A small nonpolar patch ringed by charges poses two problems for a binder: it must cover the patch, and it must accommodate the polar groups around the edge. The target here, a helix-turn-helix protein from Betaproteobacteria, presents such a site, and the binder is a helical miniprotein of 94 residues.

Target sequence: METEVNQPFTPLALETRSAIPTDAAAHHLNRKPQTLRAWACLENGAIRPIRINGRLAWPVAAIRALLNGDAQ

Starting binder sequence: SAILMRTFKMRLKKMRNSSSSKKLKAFYQRQIQKVENIANDEQAWKQALREIFEVIDRNDSEVSKRETELINEFLDAFDSLLEELKEIERRLSQ

Predicted starting complex, target first:
């Protein structure tokens, strides 16, 4: 019987990568992945992604900054 | 241009066919009919995409799981096409 392994996202406090994939970024921001993808296409979002090897990557420093502001 | 038009129309047809909401099906069908009238520039295509996404986002409770998968594919495909257009424009301005 083949069992699919669920991989939880690295907690943001423990994240050592400088940028992370869309699904992980959306998780930390409590947003849907398509919302972040729309931000990339429309260039109207709270965070500007970068593209690494043709894939979207979201800067962790920017995610942390946004969440810190939301905690006021 | 013609690639953007065909891609946009193809994606909308998939969304229409995957929706169980009469309201969303009608919306997608109206967008399919509008595709030929979108001015052929980056901002016009972005505006068309923005309108579609806003309606889908506003009606989240009626969006099926399959539609959510297709929206993500749609946005990725369109992002790729926009990047190609930007590269072509950059080369032509050189």
């Amino acid at each position: 019987m083949e069992t699919e392994v669920n991989q939880p996202f690295t907690p943001l406090a423990l994240e050592t990568r400088s940028a992370i994939p869309t699904d992980a970024a959306a998780h930390h921001l409590n947003r849907k992945p398509q919302t972040l993808r729309a931000w990339a296409c429309l260039e109207n979002g709270a965070i500007r992604p970068i593209r690494i090897n043709g894939r979207l990557a979201w800067p962790v420093a920017a995610i942390r900054a946004l969440l810190n502001g939301d905690a006021q | 241009s013609a690639i953007l038009m065909r891609t946009f129309k193809m994606r909308l047809k998939k969304m229409r066919n995957s929706s169980s909401s009469k309201k969303l099906k009608a919306f997608y069908q109206r967008q399919i009919q509008k595709v030929e009238n979108i001015a052929n520039d980056e901002q016009a295509w972005k505006q068309a995409l923005r309108e579609i996404f806003e309606v889908i986002d506003r009606n989240d409770s009626e969006v099926s799981k399959r539609e959510t998968e297709l929206i993500n594919e749609f946005l990725d495909a369109f992002d790729s096409l926009l990047e190609e257009l930007k590269e072509i424009e950059r080369r032509l301005s050189q």

All structures and outcomes that follow are computed, with a prediction of the interface taking the place of an assay.

The site centres on a target helix bearing Gln34, Thr35, Arg37, Ala38, Cys41 and Leu42. The target's Lys32 and Glu43 lie in flanking loops, and its Arg51 on a strand. The binder meets this surface with its third and fourth helices. Each candidate makes one or two swaps in the template, meaning the best binder so far, and is compared with it.

The first candidate carries p.Lys46Trp in helix 3, where the lysine forms a salt bridge with the target's Glu43. The binder with this swap is predicted to underperform the template by a wide margin. No reliable bound arrangement emerges. A plausible reason is that a rigid indole fits poorly where a slender, flexible chain lay.

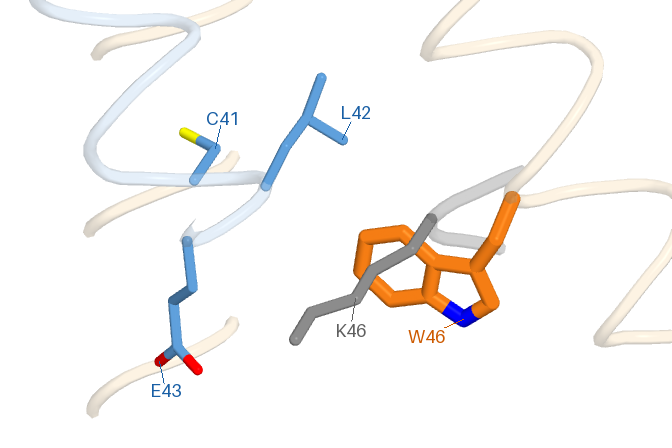
The p.Lys46Trp swap beside the target's Cys41, Leu42 and Glu43, with the old side chain gray, the new one orange and target residues blue. The close-ups each come from a single predicted structure, whose polar contacts are dashed; the text follows the consensus of the predictions, so the two can differ.

The next swap, p.Phe53Leu, replaces a helix 3 ring that rests on the target's Gln34, Thr35 and Ala38. Its predicted standing is far below the template's. The complex is too uncertain to read contacts from. Since leucine is also nonpolar, hydrophobic character alone seems insufficient here.

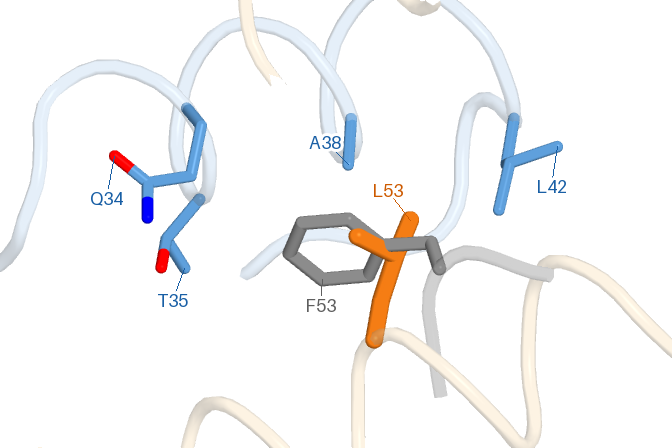
The p.Phe53Leu swap with the target's Gln34, Thr35, Ala38 and Leu42.

One turn earlier, p.Leu49Tyr changes a residue that lies against the target's Cys41 and Leu42. Against the template, this is predicted to leave a much poorer binder. The chains find no dependable fit, perhaps because a long ring with a polar tip cannot settle into a spot that suits a compact aliphatic group.

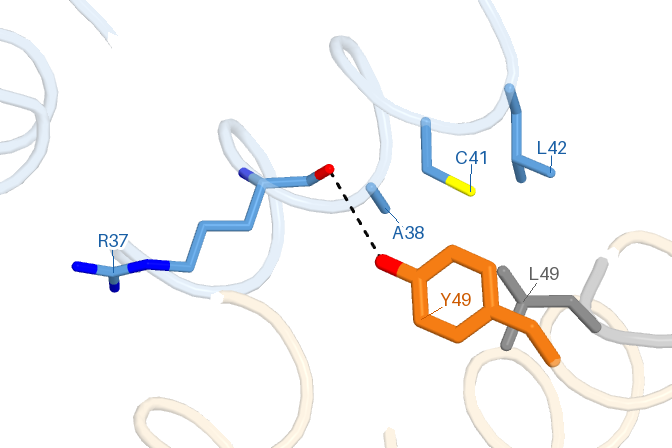
The p.Leu49Tyr swap with the target's Arg37, Ala38, Cys41 and Leu42.

Another candidate pairs p.Arg50Pro with p.Leu82Met. The arginine, in helix 3, leans on the target's Leu42, while the leucine, in helix 4, only grazes its Cys41. Next to the template, this variant is expected to bind far worse, and its placement is uncertain. Proline lacks the backbone NH needed within a helix and is the natural suspect, but the two swaps are not separated.

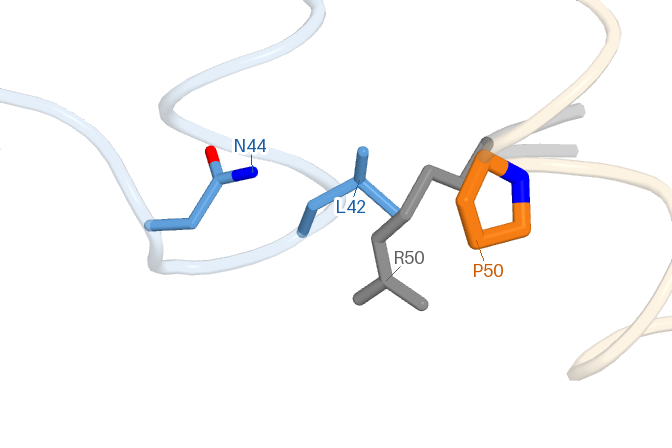
The p.Arg50Pro swap near the target's Leu42 and Asn44.

With p.Val55Tyr, the change falls on a helix 3 residue that has no stable contact with the target. Modelled binding by this variant surpasses the template's. The tyrosine makes no lasting contact either. Elsewhere, the binder's Asp57 gains a salt bridge to the target's Lys32, and its Asp79 leaves the target's Cys41. The effect is presumably indirect, perhaps a small shift in how the helices sit. Tyr55 joins the template.

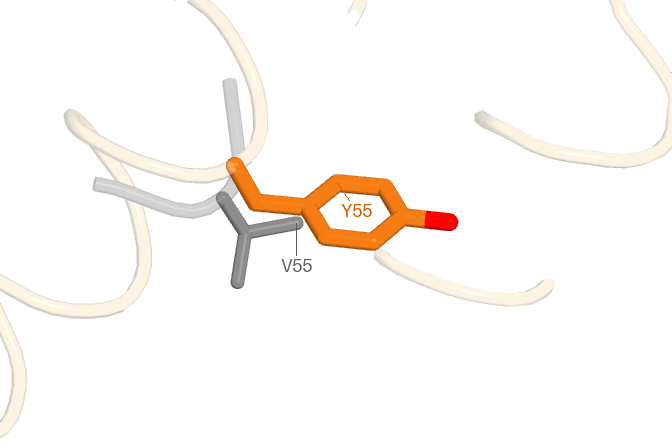
The p.Val55Tyr swap, with no target residue near enough to be drawn.

On this template, p.Phe53Leu is combined with p.Leu82Ala. The phenylalanine covers the target's Gln34, Thr35 and Ala38, and the leucine brushes its Cys41. The binder with both swaps is predicted to underperform the template severely, and no credible complex results. Leucine at 53 has already fared this way alone, so little can be concluded about alanine at 82.

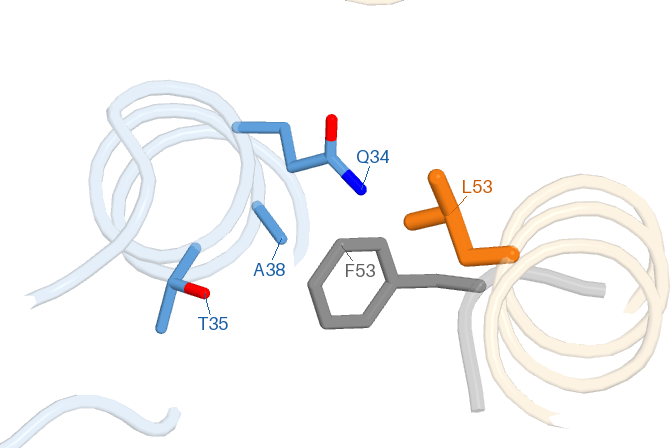
The p.Phe53Leu swap facing the target's Gln34, Thr35 and Ala38.

The swap p.Lys46Tyr replaces a lysine that now lies against the target's Leu42 as well as pairing with its Glu43. In the prediction, this candidate stands far below the template, with no well-defined docking. Two different aromatics have now behaved alike, which suggests that this edge of the site accommodates rings poorly.

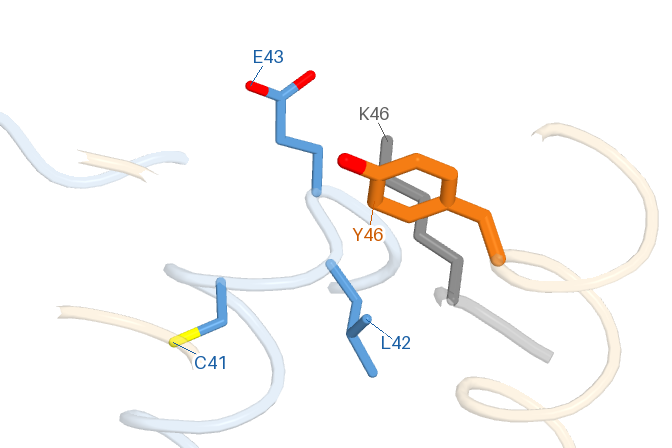
The p.Lys46Tyr swap with the target's Cys41, Leu42 and Glu43.

Next come p.Asp57Asn and p.Lys65Glu together. The aspartate, in helix 3, holds the salt bridge to the target's Lys32, whereas the lysine, in helix 4, has no regular partner on the target. Against the template, the pair is predicted to leave a better binder. Neither new residue keeps a steady contact, although the binder's Asp79 returns to the target's Cys41. The contacts do not explain the gain, and neither swap can claim it alone, but the bridge from position 57 appears dispensable. Both swaps pass into the template.

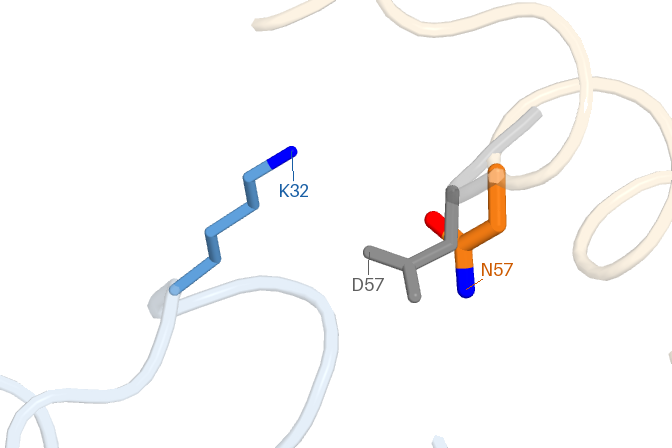
The p.Asp57Asn swap near the target's Lys32.

The charge reversal p.Glu83Arg alters a helix 4 residue that lies along the target's Arg51 and forms a salt bridge with it. Next to the template, the variant is expected to bind about equally well. The new arginine pairs with the target's Glu43 and hydrogen-bonds to the backbone of its Cys41, while still touching Arg51, now a like charge. Between oppositely charged target residues, gains and losses probably cancel. The template keeps Glu83.

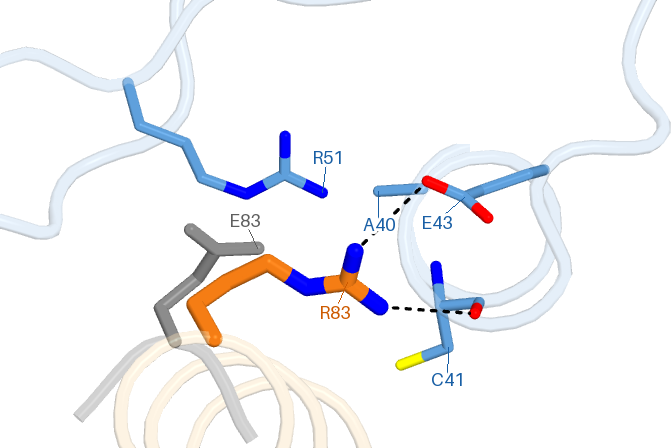
The p.Glu83Arg swap with the target's Ala40, Cys41, Glu43 and Arg51.

In p.Leu49Met, the outgoing leucine makes only a glancing contact with the target's Cys41 in the current template. Computed binding by the variant trails the template's. Methionine does reach the target's Leu42, but the new contact brings no net benefit. Its flexible, unbranched chain may cost more to order, or fill the space less snugly.

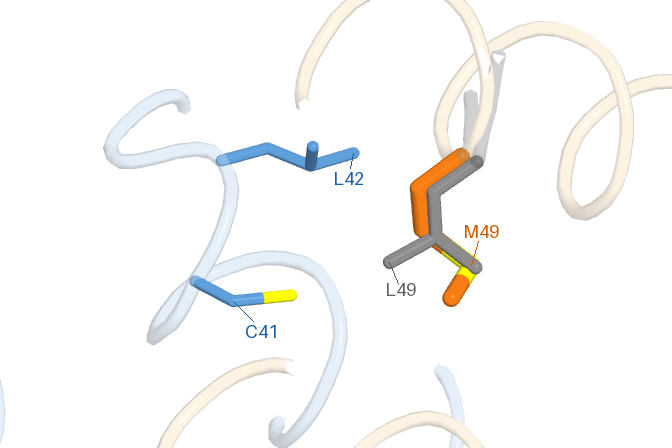
The p.Leu49Met swap beside the target's Cys41 and Leu42.

The swap p.Asn72Glu concerns a helix 4 amide that hydrogen-bonds to the target's Gln34, including its backbone, and to Arg37, while nestling against both. The binder with this swap is predicted to underperform the template greatly, and it cannot be placed reliably. An acid might seem a natural partner for arginine, but asparagine both donates and accepts hydrogen bonds, whereas a carboxylate only accepts. The lost donor, the extra length or both may be responsible.

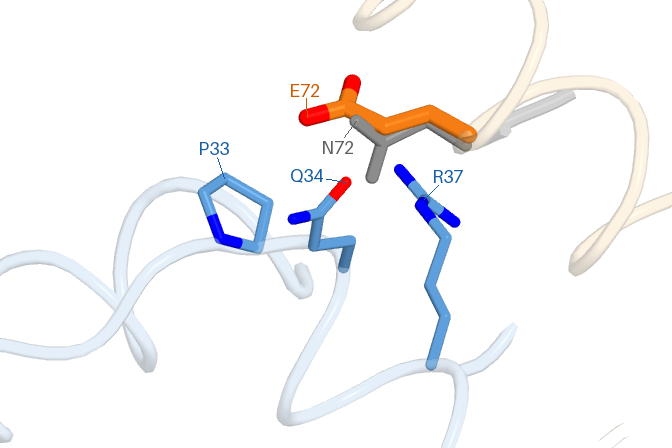
The p.Asn72Glu swap with the target's Pro33, Gln34 and Arg37.

Further along helix 4, p.Asp79Phe replaces an acid that touches the target's Cys41 and forms a salt bridge with its Arg51. This candidate's predicted standing is below the template's. The ring spreads over the target's Ala40, Cys41, Arg51 and Leu56. The binder's Leu49 and Leu75 also close on Cys41, while its Glu83 no longer lies along Arg51. The broader nonpolar contact apparently does not repay the lost charge pairing.

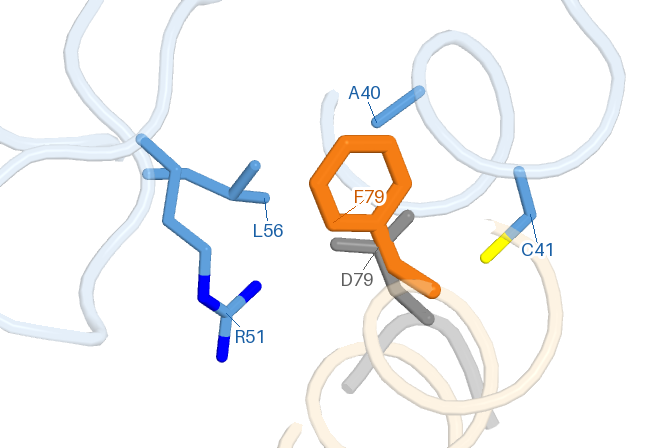
The p.Asp79Phe swap with the target's Ala40, Cys41, Arg51 and Leu56.

Two neighbours in helix 4 change in p.Leu75Lys and p.Asp76Asn. The leucine sits against the target's Gln34, Arg37 and Ala38, and the aspartate touches Arg37 and pairs with its charge. Against the template, these swaps are predicted to leave a far poorer binder, with no trustworthy complex. Together they put a positive charge beside the target's arginine and remove a negative one, a likely source of trouble, though this candidate cannot apportion the effect.

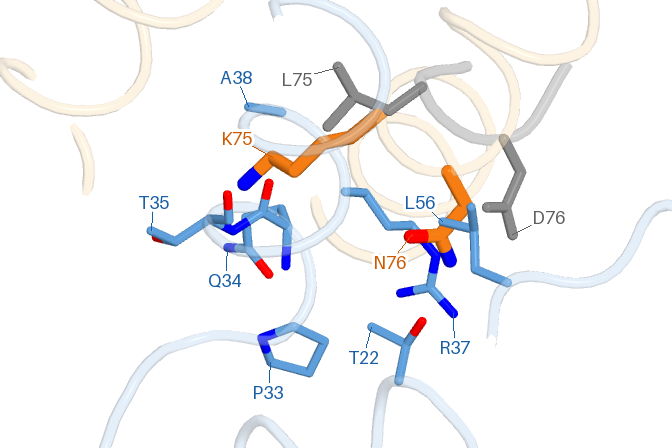
The p.Leu75Lys and p.Asp76Asn swaps laid onto the template's pose, near the target's Gln34, Arg37, Ala38 and Leu56.

A further candidate joins p.Leu49Trp to p.Leu75Gln. The first leucine skims the target's Cys41, and the second contacts its Gln34, Arg37 and Ala38. Next to the template, this variant is expected to bind much worse. Its position on the target is unresolved. Crowding at 49 would agree with the tyrosine result, and a polar group at 75 could be costly to bury, so either swap might be the cause.

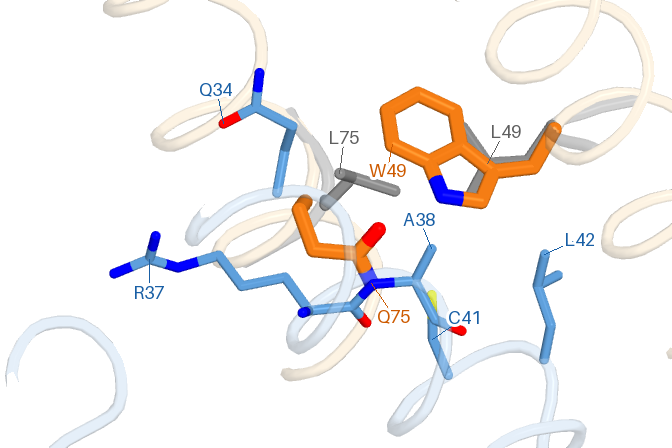
The p.Leu75Gln and p.Leu49Trp swaps laid onto the template's pose, with the target's Gln34, Arg37, Ala38, Cys41 and Leu42.

The pair p.Asp60Ala and p.Lys86Tyr acts at opposite ends of the interface. The aspartate, in helix 3, forms a salt bridge with the target's Lys32, and the lysine, in helix 4, just reaches its Glu43. Predicted binding by this variant trails the template's by a long way, and no convincing arrangement appears. Losing the remaining acidic partner of Lys32 may matter, but the tyrosine cannot be ruled out.

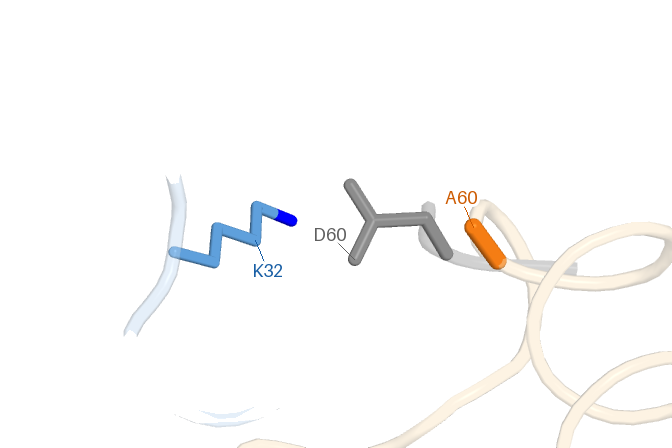
The p.Asp60Ala swap near the target's Lys32.

The swap p.Asn72Asp keeps the size of the residue that hydrogen-bonds to the target's Gln34 and Arg37 but changes its chemistry. The binder with this swap is predicted to underperform the template heavily, without a settled bound position. Extra length cannot be the explanation this time. Taken with the glutamate result, this points to a need for the neutral amide, probably as a donor to the backbone of the target's Gln34.

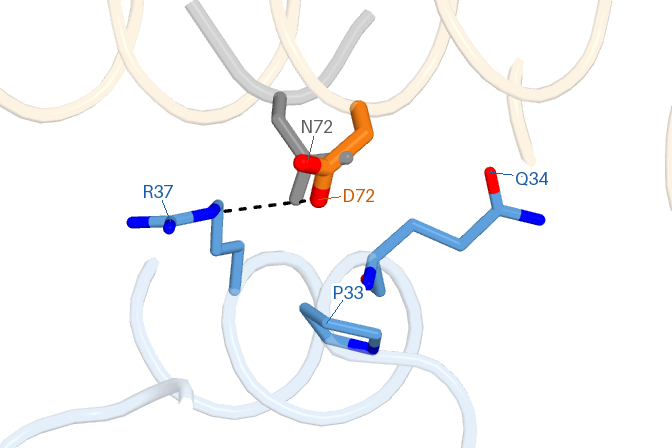
The p.Asn72Asp swap with the target's Pro33, Gln34 and Arg37.

Made alone, p.Asp76Asn neutralizes the acid that rests against the target's Arg37 and forms a salt bridge with it. The modelled standing of this candidate is far below the template's. Asparagine still touches Arg37 and hydrogen-bonds to it, so the charge itself seems to be what counts. This swap could also suffice to explain the earlier result for its pairing with p.Leu75Lys.

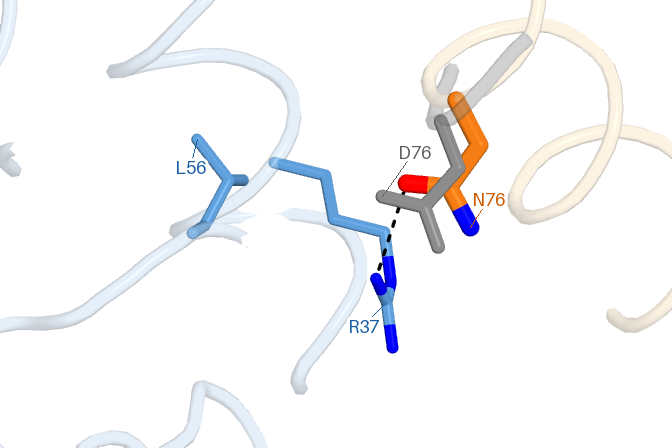
The p.Asp76Asn swap with the target's Arg37 and Leu56.

The swap p.Phe53Val puts a small, branched side chain in place of the ring over the target's Gln34, Thr35 and Ala38. Against the template, it is predicted to leave a better binder. Valine keeps the contacts with Gln34 and Ala38. The binder's Asn57 now hydrogen-bonds to the target's Gln34 and Thr35, and its Leu49 settles on Cys41. In exchange, the binder loses the Lys46 salt bridge to the target's Glu43, the Arg50 contact with Leu42 and the Leu75 contact with Ala38.

Valine may let helix 3 reseat so that Asn57 reaches its partners. Leucine was tried only in templates that still had Asp57, so the contrast could reflect context as well as side-chain shape. Val53 is carried forward.

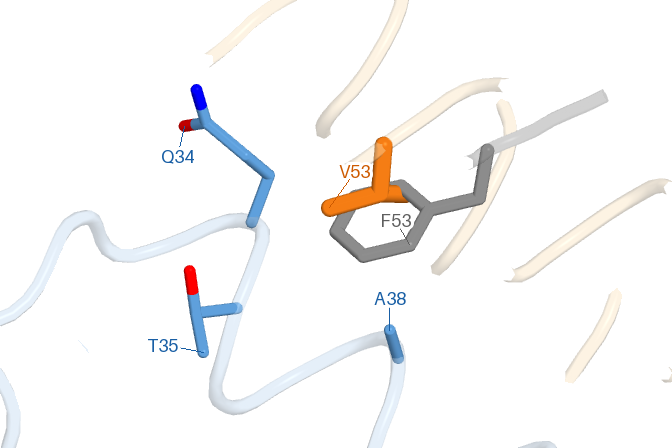
The p.Phe53Val swap with the target's Gln34, Thr35 and Ala38.

This candidate is the best overall, combining p.Phe53Val, p.Val55Tyr, p.Asp57Asn and p.Lys65Glu. It is predicted to bind far better than the starting design, and its interface is modelled with confidence.

Final binder sequence: SAILMRTFKMRLKKMRNSSSSKKLKAFYQRQIQKVENIANDEQAWKQALREIVEYINRNDSEVSERETELINEFLDAFDSLLEELKEIERRLSQ

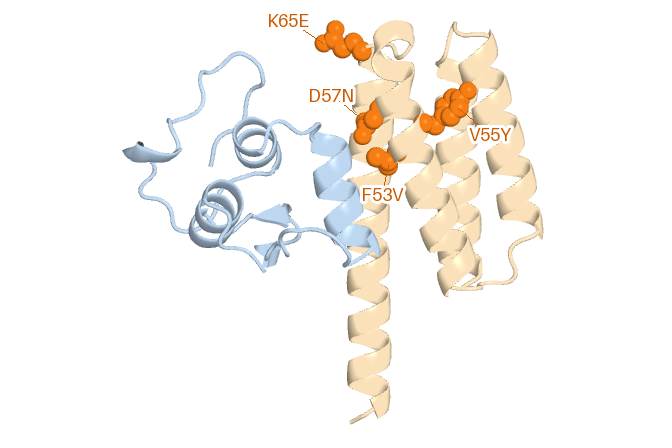
The final complex, with the target pale blue, the binder pale orange and the side chains that differ from the start as orange spheres.

For this target, the predictions favor a close-fitting nonpolar centre bordered by well-matched polar groups. The binder's Leu49 covers the target's Cys41 and Leu42, and its Val53 meets Gln34 and Ala38. Its Ile71, Leu75, Phe78 and Leu82 complete the cover from helix 4, though none is tested alone. The clearest polar preferences are a neutral amide at binder position 72, facing the target's Gln34 and Arg37, and a negative charge at 76, facing Arg37. Asn57 adds hydrogen bonds when Val53 is present. An acid at 79 suits the target's Arg51, and one at 60 probably suits its Lys32, while position 83 tolerates either charge. Tyr55 helps without steadily touching the target.

The predictions disfavor aromatics at binder positions 46, 49 and 79, methionine at 49, acids at 72, neutralization of 76 and, in the contexts tried, leucine at 53. Proline at 50 and polar groups at 75 are suspect, on the evidence of paired swaps only. Larger side chains and added contacts are not favored for their own sake, and each residue appears to need the shape, charge and hydrogen-bonding ability that its target neighbours call for.